Biochemist: This site on a DUF5615 domain-containing protein from unclassified Aureispira is rich in lysine and arginine. How does a 67-residue minibinder accommodate both their charged tips and their greasy stems?

The target is MPHKFIAYRAVDSELIAAMRSNQHEVYYATELDADTSEEALCQKANGERYILLTGDKAFAQELYENQRIQFGLMLVDVREENVHARAKVVLDAIDENQDQLIGNFATVTKQSVRLKVIQGA

The starting binder is MLSDEEERKRLRRMLEANSEIYGALLKEDIKVEKAGDSPENRAAEEILEEELDAISEIYGRLQKALQ

A model of the two together, with the target as the first chain:
Amino acid sequence: MPHKFIAYRAVDSELIAAMRSNQHEVYYATELDADTSEEALCQKANGERYILLTGDKAFAQELYENQRIQFGLMLVDVREENVHARAKVVLDAIDENQDQLIGNFATVTKQSVRLKVIQGA
Amino acid sequence: MLSDEEERKRLRRMLEANSEIYGALLKEDIKVEKAGDSPENRAAEEILEEELDAISEIYGRLQKALQ
């Protein structure tokens, strides 16, 4: 089932391309207005029901702890050198966890997908 | 057997404690990652990933029990 994502901070362009090829809607944040603030991105994700996708651990933890993201948050932490293999791990995680991506903070690693409920959602 | 209200309170407290441990482990994981690439730091990251996986599995069991 297709999902909607906003990709922001440390997301491989190869991953975005692979997700789009698998019919996911992905807004790459650099394709938005250059003056778009981080707060505006979070508001867009929450208001328009986009999962925020990031590769930045510290950023993801800050978003989660401060309840800045309410619809869905995905951290990609796949320690694999091949960019296409990393993308495959993420696509498999999306397919395996579909409905569970909504309302959750998902961390995708090579070995596992960790899910935590977003409080206040 | 405890009442439904008492059991739900207990489970919520356990979830809160789990989340505190998860947050502490993740902060340490971020710190080790920023410390640089060394055999010692890679080993520390592997241990932290295992600990994060374990605490995440417990979180899942607590959430299921709350249902």
């Amino acid at each position: 089932m297709p999902h909607k994502f906003i990709a922001y901070r440390a997301v491989d362009s190869e991953l975005i391309a692979a997700m789009r090829s698998n019919q996911h809607e992905v807004y790459y944040a650099t394709e938005l207005d250059a003056d778009t603030s981080e707060e505006a991105l979070c508001q867009k994700a929450n208001g328009e029901r986009y999962i925020l996708l990031t590769g930045d651990k510290a950023f993801a933890q800050e978003l989660y702890e401060n309840q800045r993201i309410q619809f869905g948050l995905m951290l990609v932490d796949v320690r694999e050198e091949n960019v296409h293999a990393r993308a495959k791990v993420v696509l498999d995680a999306i397919d395996e966890n579909q409905d569970q991506l909504i309302g959750n903070f998902a961390t995708v690693t090579k070995q596992s997908v960790r899910l935590k409920v977003i409080q206040g959602a | 057997m405890l009442s439904d209200e008492e059991e739900r309170k207990r489970l919520r407290r356990m979830l809160e404690a789990n989340s505190e441990i998860y947050g502490a482990l993740l902060k340490e994981d971020i710190k080790v990652e920023k410390a640089g690439d060394s055999p010692e730091n890679r080993a520390a990251e592997e241990i932290l990933e295992e600990e994060l996986d374990a605490i995440s599995e417990i979180y899942g069991r607590l959430q299921k029990a709350l249902q």

Structural biologist: We can compare variants. All structures and effects here come from computed predictions, not measurements.

Biochemist: Binder Asp29 and Glu33, in helix 1, form salt bridges with target Lys57, and Asp29 also with Arg79. Your call on Asp29Arg/Glu33Asp: keep, cut, or indifferent?

Structural biologist: Cut; predicted binding worsens greatly. No reliable pose emerges, but those cations probably repel arginine.

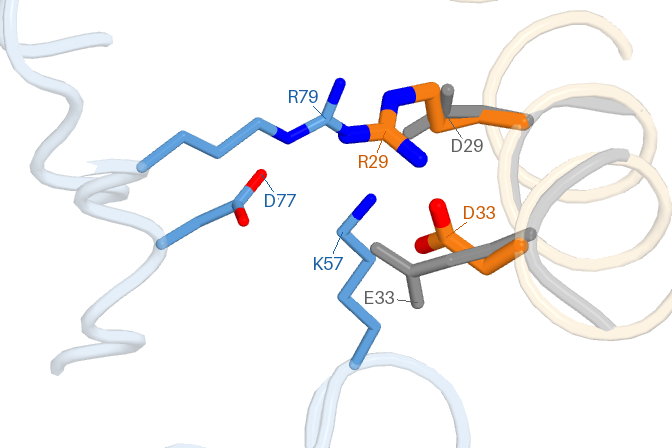
Asp29Arg/Glu33Asp on the earlier pose, with old side chains gray, new ones orange, and target Lys57, Asp77 and Arg79 blue. Each close-up shows one of several predicted models, with close polar atoms joined by dashes; the text counts only contacts that most of the models share.

Biochemist: In helix 2, Glu49 pairs with target Arg79, and Ser56 touches Arg114. Is Glu49Asp/Ser56Ile a stronger binder?

Structural biologist: No, it's predicted to be weaker, with uncertain placement. Branched isoleucine may crowd the interface.

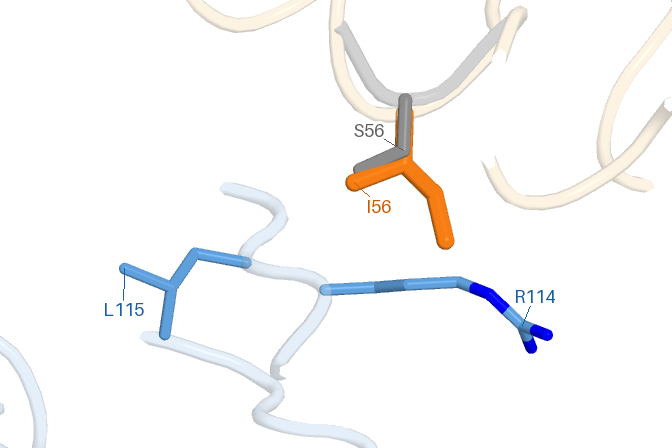
Ser56Ile on the earlier pose, beside target Arg114 and Leu115.

Biochemist: Binder Asp53 bonds to target Ser112 and Arg114. What would you expect from Glu49Asp/Asp53Pro?

Structural biologist: Probably much weaker binding. The geometry is unresolved, but proline removes a charge and likely disrupts the helix.

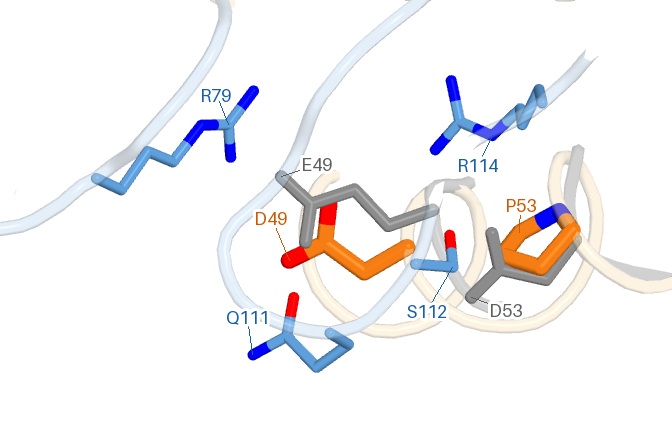
Glu49Asp/Asp53Pro on the earlier pose, near target Arg79, Ser112 and Arg114.

Biochemist: Leu26 rests against target Gln61, and Glu45 pairs with Arg79. Before I order Leu26Phe/Glu45Leu, does it hurt binding?

Structural biologist: No, it's predicted to help greatly, becoming the best design so far. Phe26 reaches target Lys57, Gln61, Leu75 and Phe105, Leu45 only grazes Arg79, and binder Lys27 gains a bridge to Glu65. Broader packing may contribute, though neither mutation is isolated.

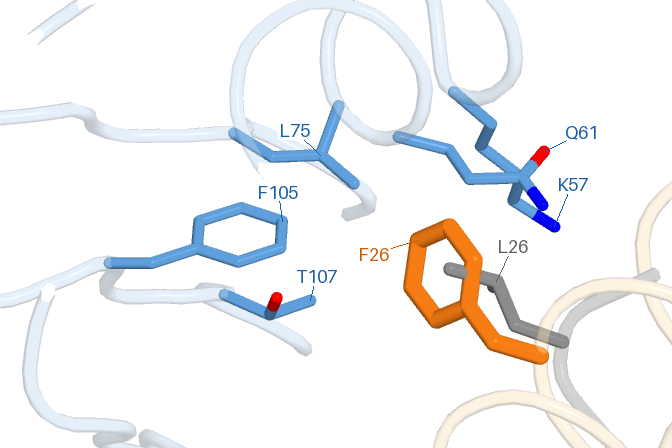
Leu26Phe among target Lys57, Gln61, Leu75 and Phe105.

Biochemist: In that design, Ser19 hydrogen-bonds to target Lys116, and Tyr22 lies against Arg114 and Lys116. What does Ser19Asp/Tyr22Glu do to the complex?

Structural biologist: Weakens it greatly, by prediction. Both acids pair with Lys116, and Asp19 bonds to target Tyr64, but these gains apparently cannot replace the original contacts.

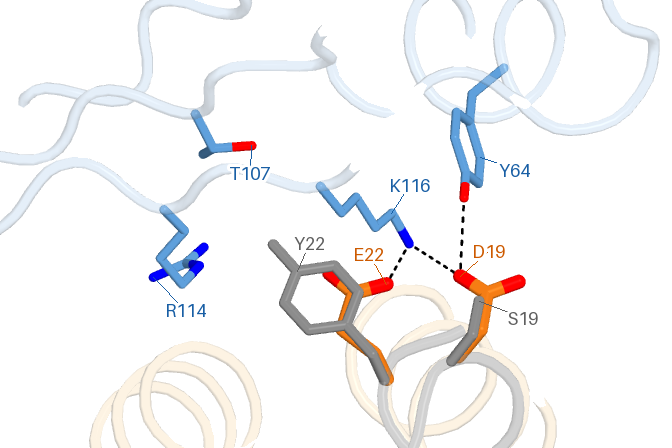
Ser19Asp/Tyr22Glu near target Tyr64, Arg114 and Lys116.

Biochemist: Lys34 skims target Ala58, and Ser56 still meets Arg114. Does Lys34Asp/Ser56Thr raise, lower, or preserve binding?

Structural biologist: Lowers it sharply in the model, leaving no trustworthy pose. Branching at 56 is again a suspect.

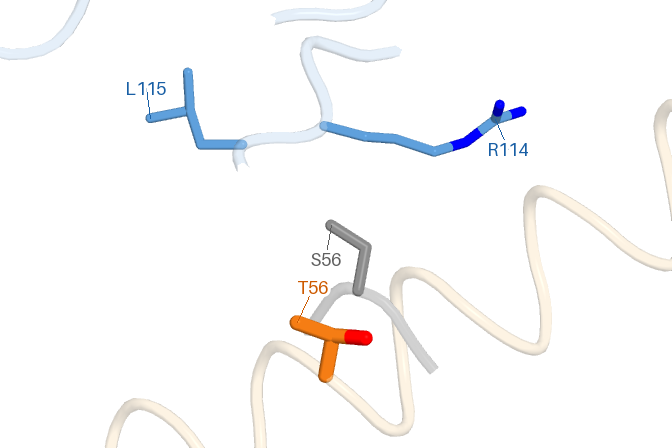
Ser56Thr on the earlier pose, beside target Arg114 and Leu115.

Biochemist: Phe26 fills the patch around target Leu75, while Tyr59 touches Lys116 and hydrogen-bonds to Val117's backbone. Keep or cut Phe26Gln/Tyr59Phe?

Structural biologist: Cut; computed binding is far worse. Gln26 loses Leu75 and Phe105, and Phe59 still packs but lacks the bonding hydroxyl. Either loss could matter.

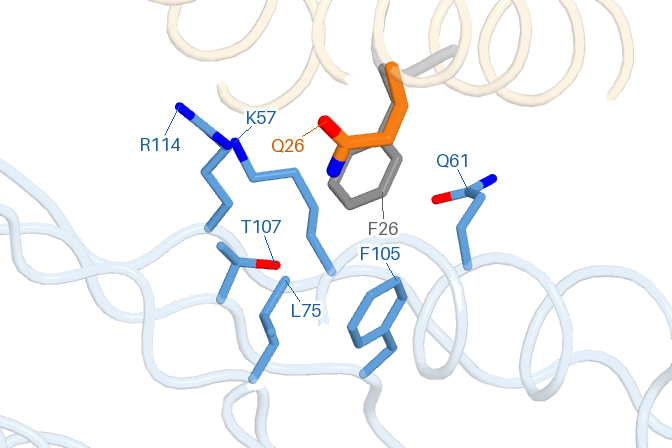
Phe26Gln among target Lys57, Gln61, Leu75 and Phe105.

Biochemist: Ser19 bonds to target Lys116, and Glu33 pairs with Lys57. Does Ser19Thr/Glu33Arg bind more strongly?

Structural biologist: No, far more weakly, by prediction. Its placement is unclear, though arginine facing Lys57 plausibly turns attraction into repulsion.

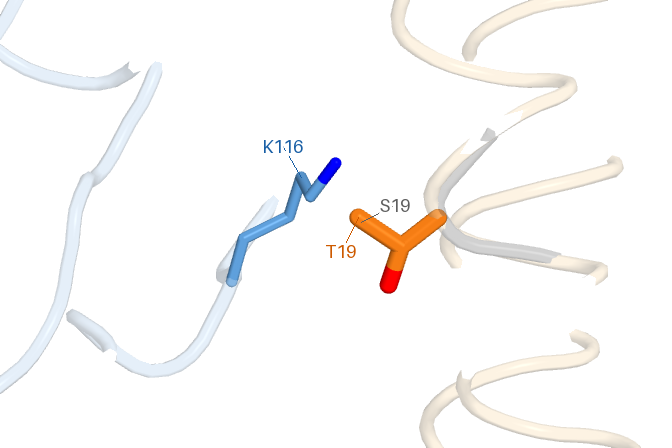
Ser19Thr on the earlier pose, beside target Lys116.

Biochemist: What would you expect from Ser19Thr/Phe26Tyr, changing that same serine and the ring against target Leu75?

Structural biologist: Probably a large weakening. Without a dependable pose, I can only suspect a buried tyrosine hydroxyl or the threonine shared with the previous design.

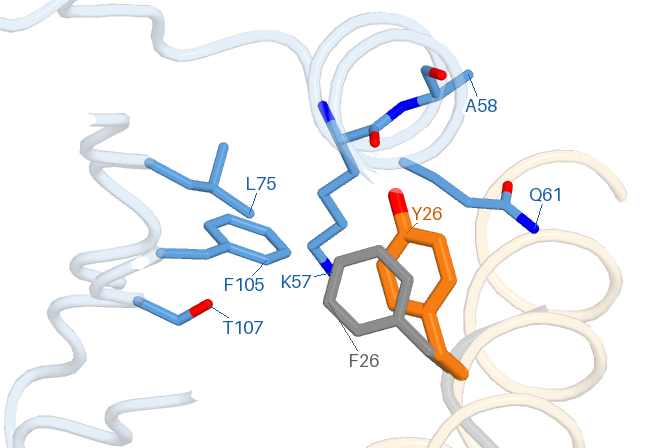
Phe26Tyr on the earlier pose, among target Gln61, Leu75 and Phe105.

Biochemist: Phe26Gly/Asp53Gln replaces that ring and the acid paired with target Arg114. Would it hurt?

Structural biologist: Yes, predicted binding suffers badly, and no pose is convincing. Lost packing, a floppier helix and lost charge could all contribute.

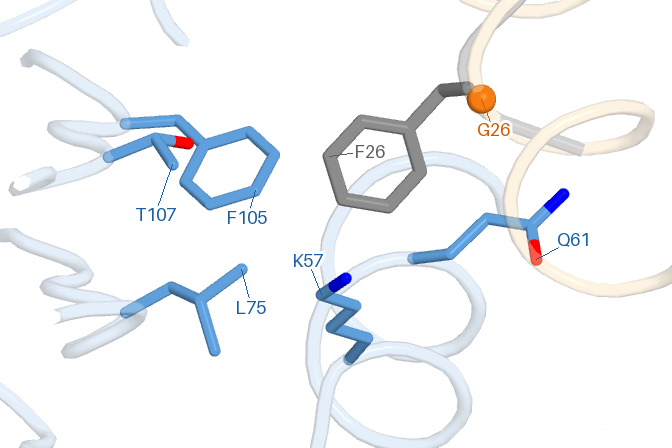
Phe26Gly on the earlier pose, near target Lys57, Gln61 and Leu75.

Biochemist: Glu49 pairs with target Arg79, and Tyr59 contacts Lys116 and Val117. What does Glu49Phe/Tyr59His do?

Structural biologist: Greatly weakens the modelled complex. The binder sits differently, with Phe49 against target Asn82 and His84, and His59 bonded to Ser13. The original residues probably help set its position.

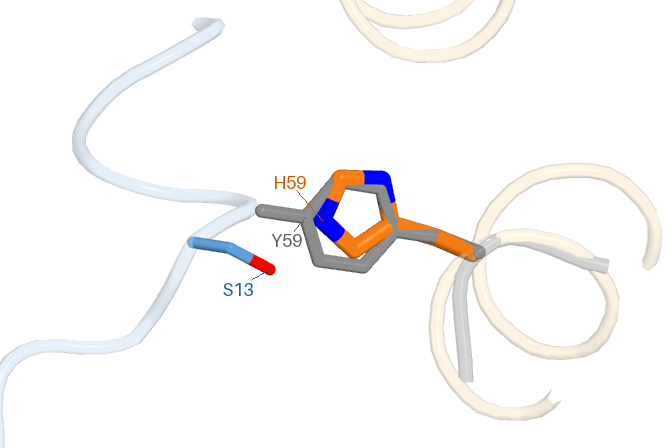
Tyr59His beside target Ser13, with the old binder laid onto the new pose.

Biochemist: Gly23 scarcely reaches target Lys116, while Lys27 touches Gln61 and pairs with Glu65. Does Gly23Asp/Lys27Leu raise, lower, or preserve binding?

Structural biologist: Raises it, by prediction, making this the best design so far. Asp23 pairs with Lys116, and Leu27 retains the Gln61 contact. The pose shifts: binder Asn18 gains Arg114 and Glu49 gains Lys57, while Ser19's hydrogen bond and Tyr22's packing with Lys116 are lost. Better charge matching may explain the pair's benefit.

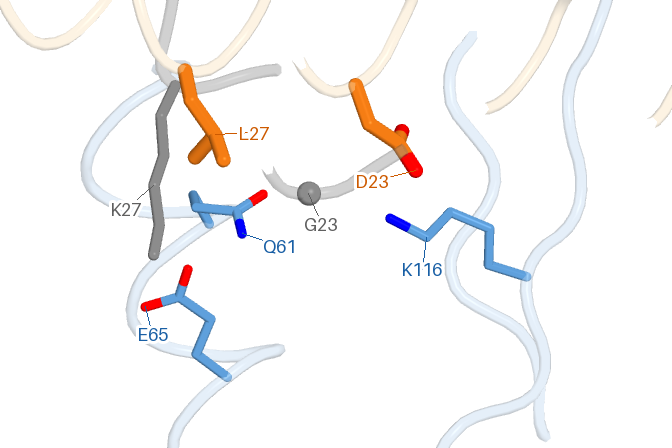
Gly23Asp/Lys27Leu near target Gln61, Glu65 and Lys116.

Biochemist: Tyr22 now leans on target Arg114, and Phe26 on Lys57, Gln61 and Leu75. Your call on adding Tyr22Gln/Phe26Asp?

Structural biologist: Indifferent; predicted binding is about flat, so the rings stay. Gln22 hydrogen-bonds to Arg114, and Asp26 bridges Lys57 and Arg114, though near target Asp77. Polar contacts seem to offset lost packing.

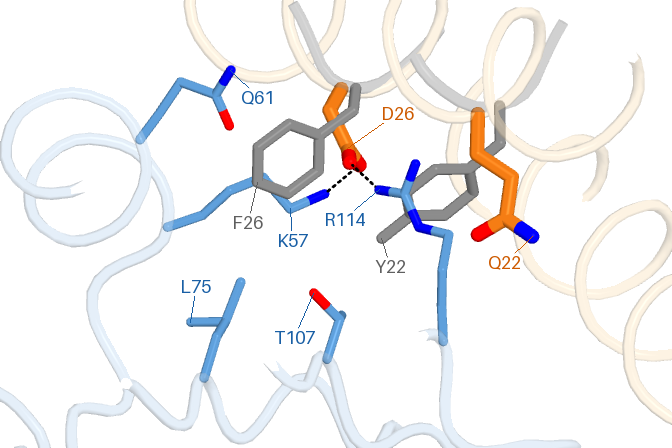
Tyr22Gln/Phe26Asp among target Lys57, Leu75 and Arg114.

Biochemist: Ile30 nestles against target Lys57, Ala58 and Gln61, while Glu49 engages Lys57 and Arg79. Is Ile30Gln/Glu49Asp stronger?

Structural biologist: No, it's predicted to be far weaker. Gln30 bonds to Ala58's backbone, but both it and Leu27 lose Gln61. Asp49 pairs with Arg79 instead of Lys57. Hydrophobic packing at 30 may be hard to replace.

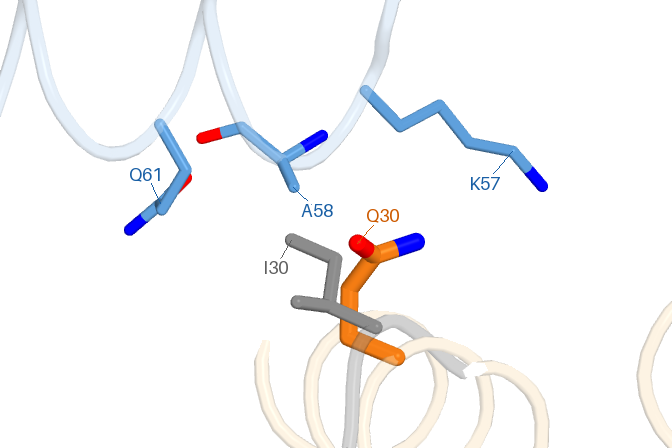
Ile30Gln beside target Lys57, Ala58 and Gln61.

Biochemist: What would you expect from Phe26Leu/Glu49Asp, where both old residues contact target Lys57?

Structural biologist: Probably no real change, so it isn't carried forward. Leu26 touches only Lys57, while Asp49 bridges Lys57 and Arg79. This tolerance points toward Gln30 as the previous problem.

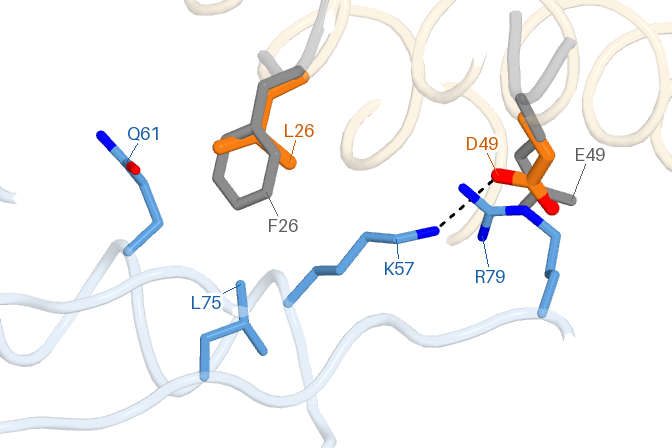
Phe26Leu/Glu49Asp near target Lys57, Leu75 and Arg79.

Biochemist: Ser56 now shares a backbone hydrogen bond with target Ser112. Before I order Phe26Leu/Ser56Thr, which also replaces the ring, does it hurt?

Structural biologist: Yes, predicted binding suffers. Leu26 again touches only Lys57, while Thr56 keeps the bond and adds target Thr109 and Gln111. These contacts don't explain the drop, but every design with branching at 56 fares worse.

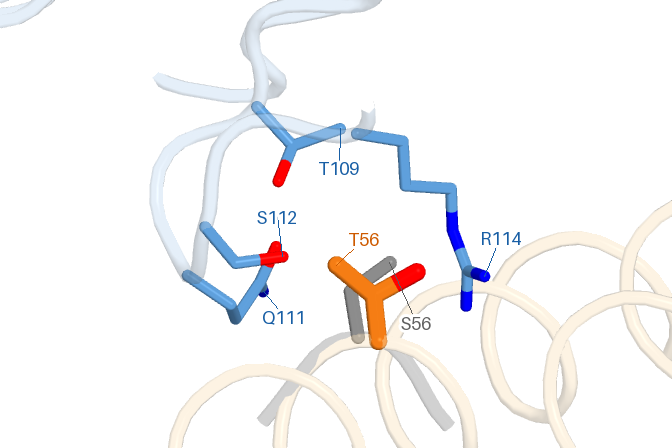
Ser56Thr among target Thr109, Gln111 and Ser112.

Biochemist: Glu49 pairs with target Lys57, and Tyr59 now rests on Arg114. What does Glu49Tyr/Tyr59Glu do to the complex?

Structural biologist: Weakens it, in the model. Tyr49 contacts Arg79 but loses the Lys57 bridge, and Glu59's bonds to Ser112 and Arg114 apparently don't compensate.

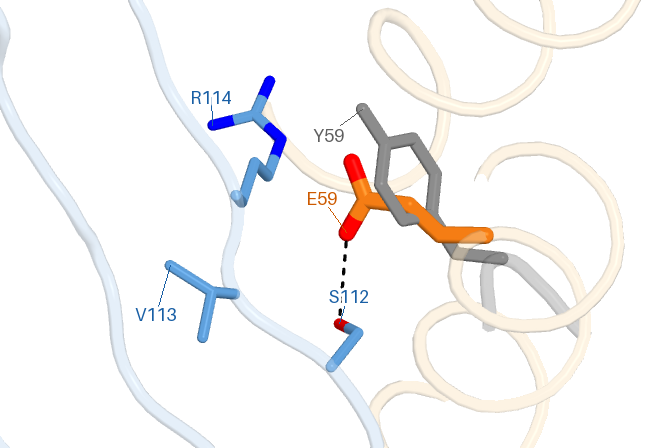
Tyr59Glu beside target Ser112, Val113 and Arg114.

Biochemist: Which design is best overall?

Structural biologist: The one carrying Gly23Asp/Leu26Phe/Lys27Leu/Glu45Leu, predicted to bind far better than the start, with a confidently modelled interface: MLSDEEERKRLRRMLEANSEIYDALFLEDIKVEKAGDSPENRAALEILEEELDAISEIYGRLQKALQ

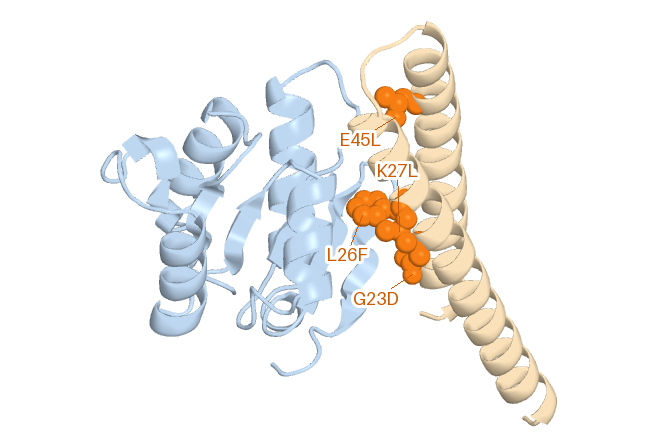
The final complex, with the target pale blue, the binder pale orange and the mutated side chains as orange spheres.

Biochemist: So what does this target want from a binder?

Structural biologist: The predictions favor acids facing its cations: binder Asp23 at Lys116, Asp29 and Glu49 at Lys57, and Asp53 at Arg79. They also favor hydrophobic packing from binder Phe26, Leu27 and Ile30 around target Gln61, with Tyr22 and Tyr59 against Arg114. Position 26 has some latitude, accepting leucine or aspartate alongside other changes in the shifted pose.

Because the mutations come in pairs, individual blame is tentative. Still, the predictions argue against arginine at 29 or 33, glutamine at 30, aromatics at 49, proline at 53, and branched replacements for the small serines at 19 and 56.